# Reshaping a nanobody against a DUF4314 protein

The target is a DUF4314 domain-containing protein from Streptomycetaceae.

Target sequence: MEPEFSVGDRIKVVLCTDEHDPIPAGATGTVTHWNPHPLVRQLGIAWDAPHAHRRLMLTLVGDGDRVARL

Starting nanobody, numbered sequentially along the chain: QVQLQESGGGLVQPGSSLRLSCAASGFDFDKYGMHWVRQAPGKGPEWVSSIMEYGFFTNYATSVKGRFSISRDNPSKTLYLQMNSLRPEDSAVYYCARSKSRNQYEPTGDDYYRGQGTQVTVSS

The predicted pose of the binder on its target:
């Protein structure tokens, strides 16, 4: 089976659910890490400017964060 | 309320090992990335290491990579830092930290909760 995400994939934020300092919808980045475990489903992302300083992963479980592929 | 209590510090010689522990309460420990931050006298806080939920991702500052190992035990709500090959420049107060953002893997500024810290002193 093909993995849902791979390192190097390009993504765009659809929804970031972080309540403290969410990365806005439309922000883009490159996948650096993907954990497909059903309880985690977590993306590490190297964010493009202007968010390149952010050190925030996205967690795609349930009603969590959402992304679209570019 | 978030509570973090560090322990395991001490005075050791260069080349020694120490294991730090952090007891966490007041939040869903399993769901948060956890971190170690250290602060030497007269310096700003320095990020040391991060571990994301369930231990599936770890990262380290370049200065400690290969010598330090972060781990967590979710049943006991405890974070650990194994420090090997300690050097005088590792001397600092070590803080257990939880970022305010759930999925942040390297806290910056004062965007985190921390405990009172545990002193590590590496000296001959």
């Amino acid at each position: 089976m093909e993995p849902e995400f791979s390192v190097g994939d390009r993504i765009k934020v659809v929804l970031c659910t972080d309540e403290h300092d969410p990365i806005p919808a439309g922000a883009t980045g490159t996948v650096t890490h993907w954990n497909p475990h059903p309880l985690v489903r977590q993306l590490g992302i190297a964010w493009d400017a202007p968010h390149a300083h952010r050190r925030l992963m996205l967690t795609l479980v349930g009603d969590g964060d959402r992304v679209a592929r570019l | 309320q978030v509570q973090l209590q560090e322990s395991g510090g001490g005075l050791v010689q260069p080349g020694s090992s120490l294991r730090l522990s952090c007891a966490a309460s007041g939040f869903d420990f399993d769901k948060y990335g956890m971190h170690w931050v250290r602060q030497a006298p007269g310096k700003g806080p320095e990020w040391v290491s991060s571990i994301m939920e369930y231990g599936f991702f770890t990262n380290y500052a370049t200065s400690v990579k290969g010598r330090f190992s972060i781990s967590r035990d979710n049943p006991s709500k405890t974070l650990y830092l194994q420090m090997n090959s300690l050097r005088p420049e590792d001397s600092a107060v070590y803080y257990c930290a939880r970022s305010k953002s759930r999925n942040q893997y390297e806290p910056t500024g004062d965007d985190y909760y921390r405990g009172q810290g545990t002193q590590v002193t590496v000296s001959s």

All structures and binding outcomes here are computed predictions, and none has been checked by experiment.

## 1. Positions 54 and 101

Q: What does p.Tyr54Ile/p.Ser101Tyr do to the starting nanobody?

A: The mutant scores far below it, so the start remains the working design. Nanobody Tyr54 originally rests against target Val40, and Ser101 hydrogen-bonds to target Asp18. The mutant cannot be placed reliably, perhaps because tyrosine is too large for the serine's site.

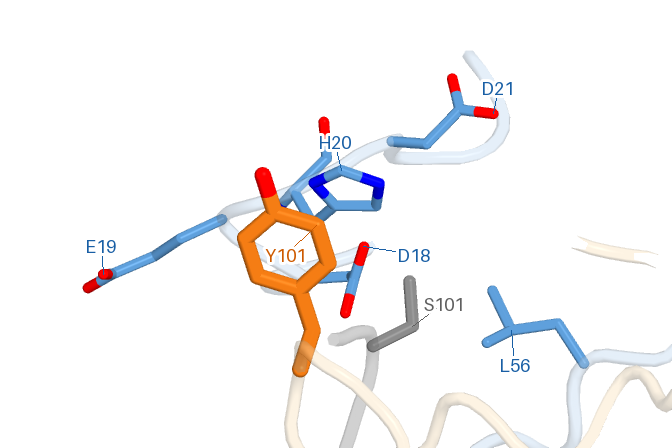
The p.Ser101Tyr replacement overlaid on the earlier pose, with the old side chain gray, the new one orange, and target residues including Asp18 and His20 blue. Dashes in these pictures mark polar contacts in a single prediction; some don't hold up in repeat predictions, and the text doesn't count them.

## 2. Positions 53, 56 and 104

Q: How does p.Glu53Met/p.Phe56Tyr/p.Gln104Ile fare?

A: It is predicted to bind worse and is dropped. In the working design, Glu53 hydrogen-bonds to target Gln42, Phe56 meets target Asn35 and Val40, and Gln104 grazes target Arg55 and Leu56. Methionine is a poor hydrogen-bond partner, but the mutant's pose is too uncertain to assign blame.

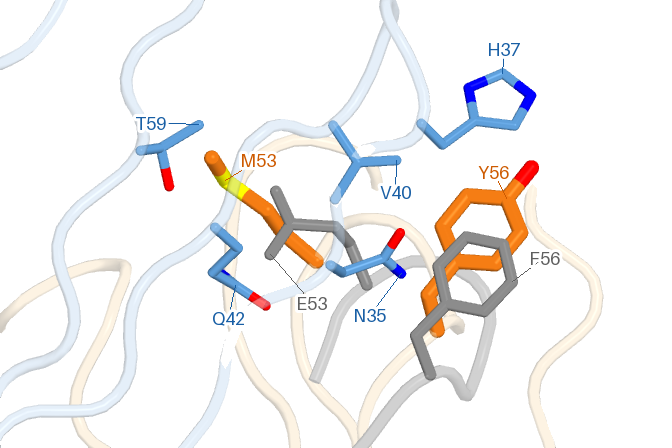
Replacements p.Phe56Tyr/p.Glu53Met beside target Asn35, Val40 and Gln42.

## 3. Positions 54, 100 and 101

Q: What about p.Tyr54Lys/p.Lys100Glu/p.Ser101Ala?

A: It underperforms badly in silico and is set aside, with no dependable pose. Alanine lacks the hydroxyl that bonds to target Asp18. The other replacements would put a charge by hydrophobic target Val40 and reverse the charge beside target His20.

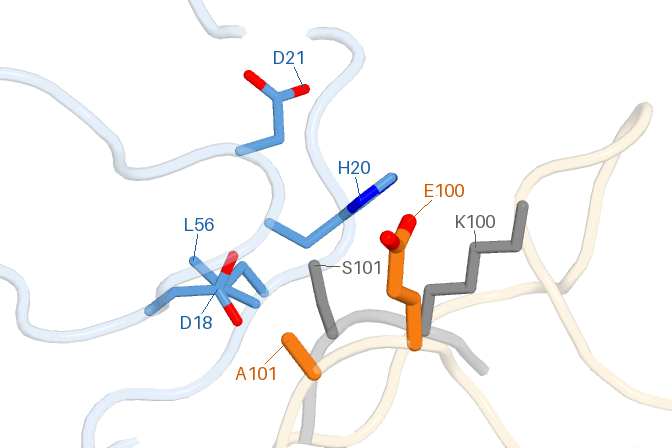
Replacements p.Ser101Ala/p.Lys100Glu overlaid on the earlier pose, near target Asp18 and His20.

## 4. Positions 100 and 111

Q: How does p.Lys100His/p.Asp111Asn compare?

A: It scores below the working design, which stays. Both original side chains touch target His20, and Asp111 also hydrogen-bonds to it. The mutant's placement is unclear, possibly because this shared hold is disturbed.

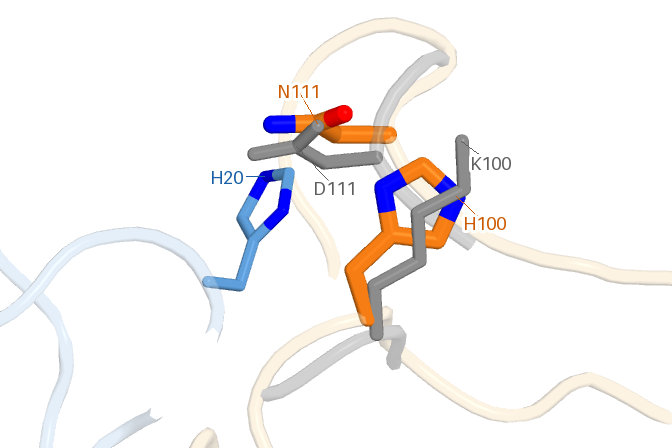
Replacements p.Asp111Asn/p.Lys100His around target His20.

## 5. Positions 57, 104 and 105

Q: What follows from p.Phe57Trp/p.Gln104Glu/p.Tyr105Thr?

A: This mutant is predicted to bind better and becomes the working design. Where glutamine made only slight contact, Glu104 forms a salt bridge with target Arg54, lies against target Arg55 and Leu56, and hydrogen-bonds to the Arg55 backbone.

Thr105 gives up tyrosine's packing with those two residues, but keeps the backbone-to-backbone bond with target Arg55 and adds a bond from its hydroxyl to that backbone. Trp57 retains target Met57 and loses His33. The new polar contacts plausibly explain the gain, though no replacement is tested alone.

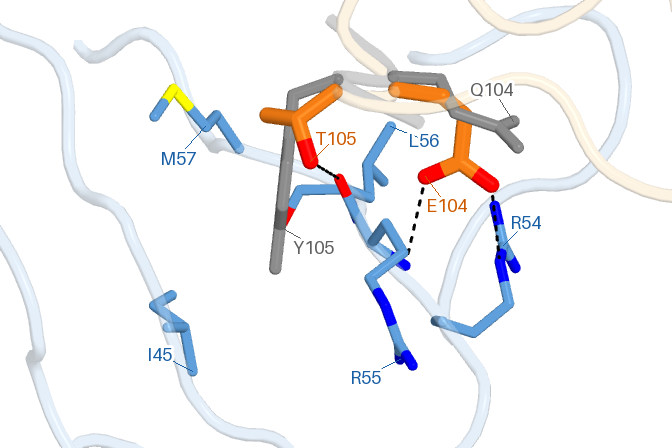
Replacements p.Tyr105Thr/p.Gln104Glu along target Arg54 to Met57.

## 6. Positions 101 and 105

Q: Where does p.Ser101His/p.Thr105Trp land?

A: It scores far below the new working design and is discarded. Rings replace two small side chains that bond to target Asp18 and the Arg55 backbone. Crowding is a reasonable guess, without a trustworthy pose to confirm it.

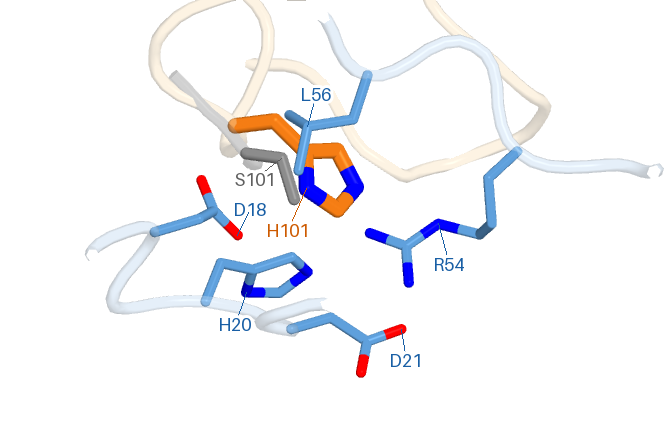
Replacement p.Ser101His near target Asp18, His20 and Asp21.

## 7. Positions 104 and 105

Q: What is the effect of p.Glu104Ser/p.Thr105Pro?

A: Predicted binding is much worse, and neither replacement stays. The pose is unresolved, but serine cannot keep the salt bridge to target Arg54. Proline has neither a hydroxyl nor a backbone NH, which probably disrupts pairing with target Arg55.

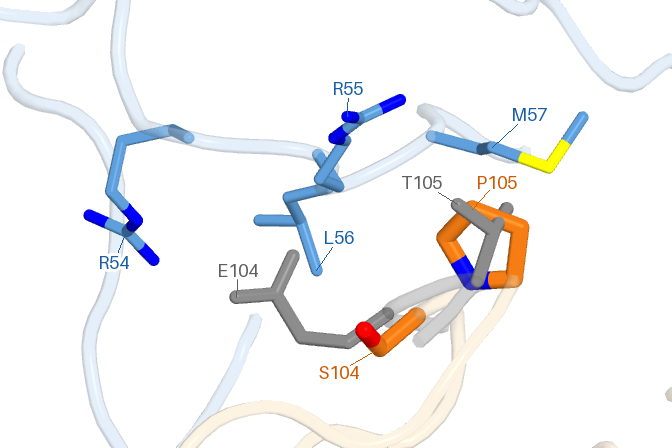
Replacements p.Thr105Pro/p.Glu104Ser beside target Arg54 and Arg55.

## 8. Positions 54 and 105

Q: How does p.Tyr54Phe/p.Thr105Tyr perform?

A: It underperforms heavily in silico and is dropped. Phe54 keeps target Val40 but loses Leu39. Tyr105 again covers target Arg55 and Leu56, at the cost of threonine's side-chain hydrogen bond, while nanobody Glu104 loses contact with Leu56. The extra aromatic packing apparently does not compensate.

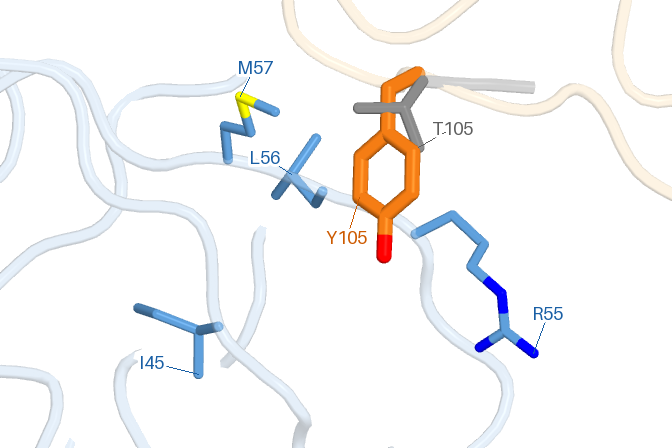
Replacement p.Thr105Tyr with target Arg55, Leu56 and Met57.

## 9. Positions 53, 57 and 108

Q: What happens with p.Glu53Gln/p.Trp57Phe/p.Thr108Val?

A: It scores about level, so the working design stands. Gln53 keeps the hydrogen bond to target Gln42 but loses the one to Thr59. Phe57 touches target His33 as well as Met57, and position 108 has no lasting contact before or after. Either aromatic ring seems acceptable at 57.

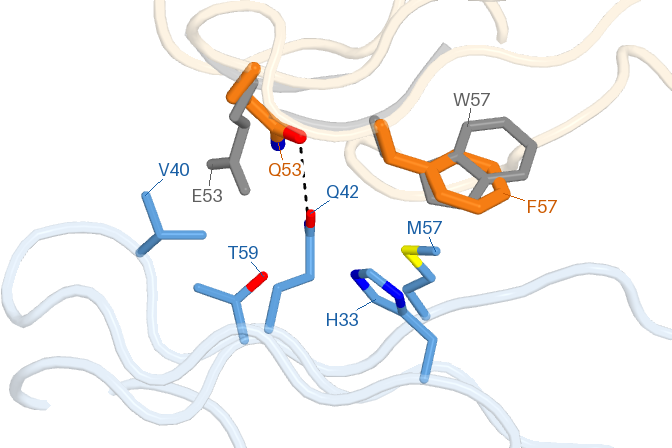
Replacements p.Trp57Phe/p.Glu53Gln near target His33, Gln42, Met57 and Thr59.

## 10. Positions 101, 105 and 111

Q: And p.Ser101Asp/p.Thr105Tyr/p.Asp111Gly?

A: The mutant is predicted to bind worse and is not kept. Asp101 gains hydrogen bonds to the target backbone from Glu19 to Asp21, but puts a negative charge beside serine's former partner, target Asp18. Gly111 all but releases target His20, and Tyr105 forfeits threonine's extra bond. These costs seem to outweigh the gains.

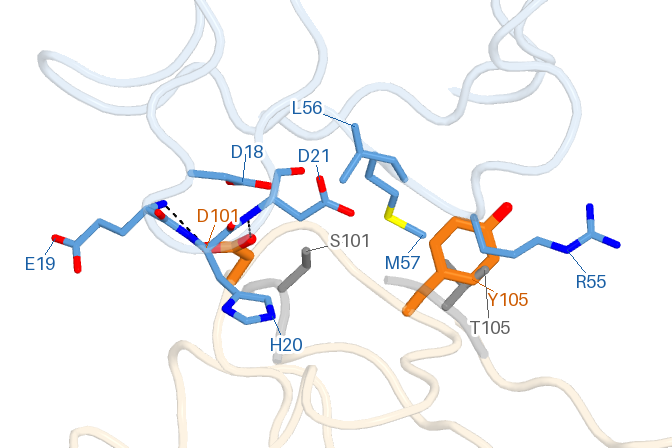
Replacements p.Ser101Asp/p.Thr105Tyr with target Asp18 to Asp21 and Arg55 to Met57.

## 11. Positions 103 and 106

Q: What does p.Asn103Arg/p.Glu106Arg do?

A: It outperforms the working design in silico and takes its place. Arg103 preserves asparagine's bonds to target Thr59 and the Met57 backbone, and its longer chain now leans on Thr59. Arg106 lies against target Arg55, which glutamate only brushed. Added packing may offset the repulsion between these arginines, but the contacts do not clearly explain the gain.

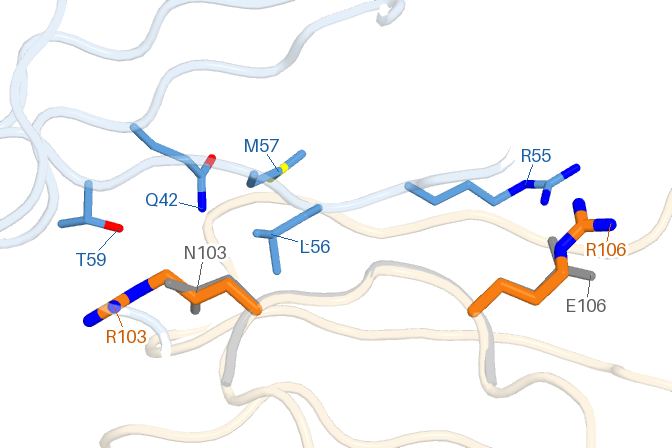
Replacements p.Asn103Arg/p.Glu106Arg beside target Arg55, Met57 and Thr59.

## 12. Positions 102 and 105

Q: How does p.Arg102Lys/p.Thr105Tyr turn out?

A: It scores far below the working design and is dropped. Lys102 keeps the backbone hydrogen bond to target Asp18. Threonine's side-chain bond disappears again, as does the contact between nanobody Glu104 and target Leu56. The repetition casts suspicion on tyrosine without clearing lysine.

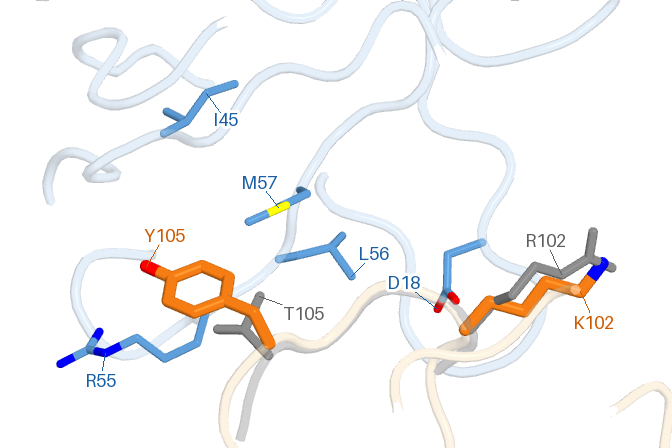
Replacements p.Thr105Tyr/p.Arg102Lys with target Asp18, Arg55 and Leu56.

## 13. Positions 104 and 105

Q: What comes of p.Glu104Gln/p.Thr105Tyr?

A: Much worse predicted binding leaves the working design in place. Neutral Gln104 still touches target Arg55, but loses the bond to its backbone, the Arg54 salt bridge and the Leu56 contact. With threonine also gone, this stretch probably has too little polar anchoring.

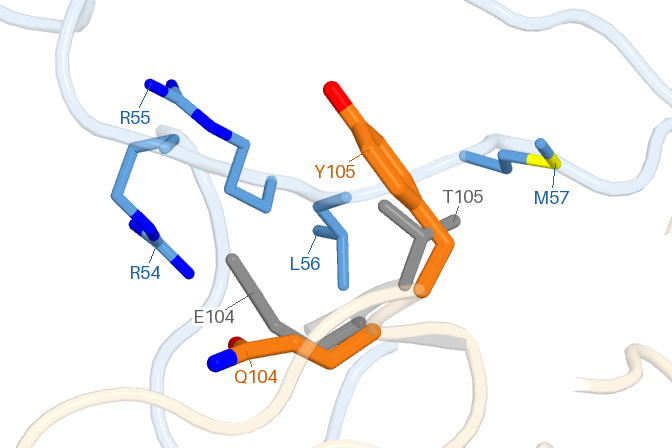
Replacements p.Thr105Tyr/p.Glu104Gln along target Arg54 to Met57.

## 14. Positions 54, 56 and 103

Q: How does p.Tyr54Phe/p.Phe56Asn/p.Arg103Phe compare?

A: It underperforms by a wide margin in silico and is discarded, with no credible pose. Nanobody Tyr54 and Phe56 normally share target Val40, and asparagine removes one of those rings. Phe103 also cannot supply arginine's hydrogen bond to target Thr59. Either loss could matter.

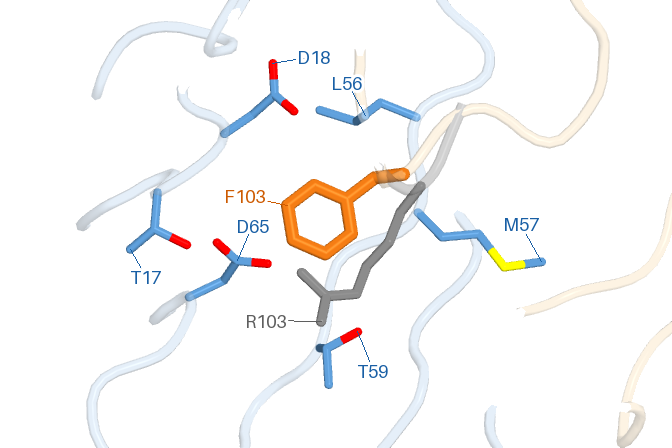
Replacement p.Arg103Phe overlaid on the earlier pose, near target Met57 and Thr59.

## 15. Positions 101 and 111

Q: What about p.Ser101Lys/p.Asp111Ala?

A: It is predicted to bind far worse and is set aside. Lysine might seem suited to the acidic target loop, yet no convincing complex emerges. Removing the side chains that hydrogen-bond to target Asp18 and His20 may cost more than matching charges offers.

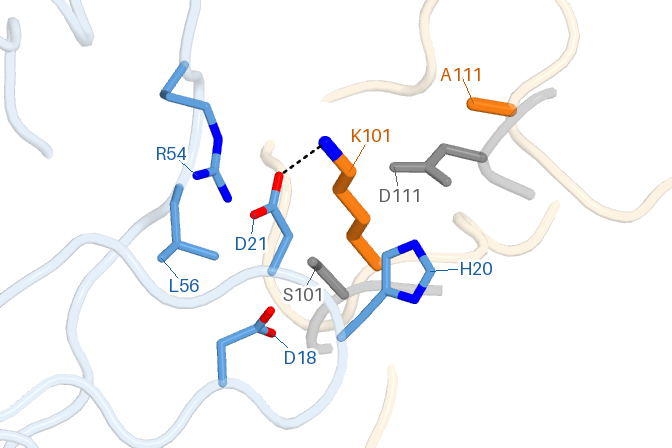
Replacements p.Ser101Lys/p.Asp111Ala near target Asp18, His20 and Asp21.

## 16. Positions 56 and 104

Q: Where does p.Phe56Gln/p.Glu104Trp land?

A: It scores far below the working design, which stays. Glutamine removes the ring lying against target His37 and Val40, while tryptophan replaces the charged partner of target Arg54 with neutral bulk. Both are plausible causes, though the new geometry is uncertain.

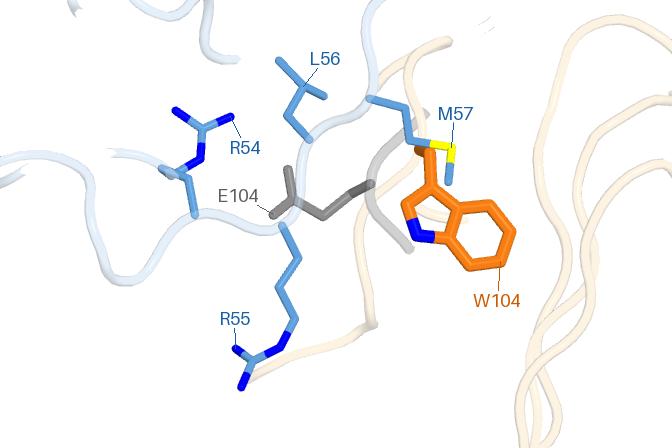
Replacement p.Glu104Trp overlaid on the earlier pose, beside target Arg54 to Met57.

## 17. Positions 52 and 106

Q: What is the effect of p.Met52Gln/p.Arg106Gln?

A: Predicted binding is far worse, and the mutant is dropped. Met52 normally nestles against target Met57, and Arg106 against target Arg55. A polar amide may suit the methionine contact poorly, but no reliable pose shows this.

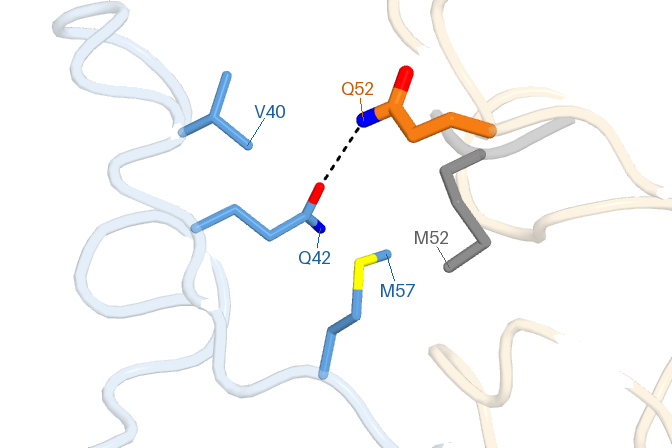
Replacement p.Met52Gln with target Val40, Gln42 and Met57.

## 18. Positions 53 and 103

Q: How does p.Glu53Arg/p.Arg103Asn fare?

A: It scores above the working design, and both replacements are kept. By now Glu53 hardly reaches the target, whereas Arg53 lies along target Val40 and Thr59 and forms a salt bridge with Asp63. Asn103 keeps its bonds to target Met57 and Thr59 and adds one to Asp63.

Nanobody Arg102 also gains a salt bridge to target Asp63 and a hydrogen bond to Thr17. This network appears to outweigh the contacts that nanobody Glu104 loses with target Arg54 and Leu56.

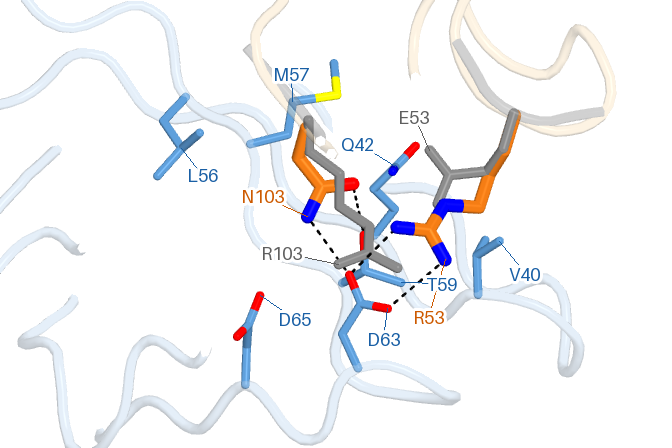
Replacements p.Arg103Asn/p.Glu53Arg near target Val40, Met57, Thr59 and Asp63.

## What this target wants from a binder

The best design carries p.Glu53Arg/p.Phe57Trp/p.Gln104Glu/p.Tyr105Thr/p.Glu106Arg. It has a confidently modelled interface and is predicted to bind far better than the start.

Final sequence: QVQLQESGGGLVQPGSSLRLSCAASGFDFDKYGMHWVRQAPGKGPEWVSSIMRYGFWTNYATSVKGRFSISRDNPSKTLYLQMNSLRPEDSAVYYCARSKSRNETRPTGDDYYRGQGTQVTVSS

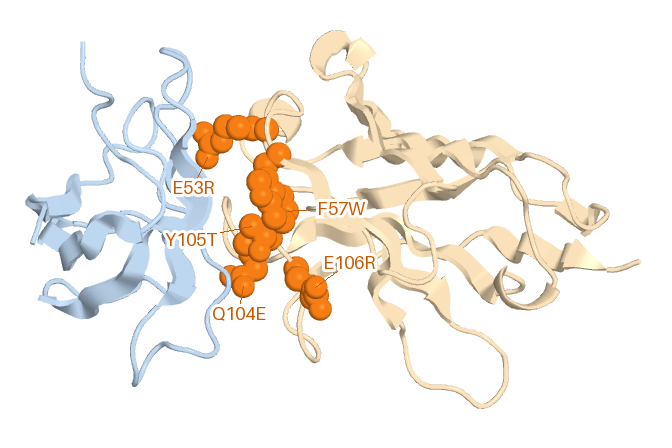
The final complex, with the target pale blue, the nanobody pale orange, and side chains that differ from the start as orange spheres.

The predictions favor a CDR3 loop whose backbone pairs with target Met57 and Arg55 through positions 103 and 105. Small, hydrogen-bonding threonine suits 105, while asparagine or arginine at 103 can reach target Thr59. Glutamate is favored at 104, although its salt bridge is absent from the final model, and Arg106 is accommodated beside target Arg55. Nanobody Ser101, Lys100 and Asp111 hold target Asp18 and His20.

In CDR2, the models favor hydrophobic Met52 and an aromatic residue at 57 against target Met57, with Tyr54 and Phe56 around target Val40. Target Asp63 draws the two loops into one polar network through nanobody Arg53, Arg102 and Asn103.

Every mutant combines replacements, so these preferences are inferences. The predictions argue against replacing Ser101 or Asp111, putting aromatics or proline at 105, and trading the hydrophobic side chains at 52 and 56 for polar amides.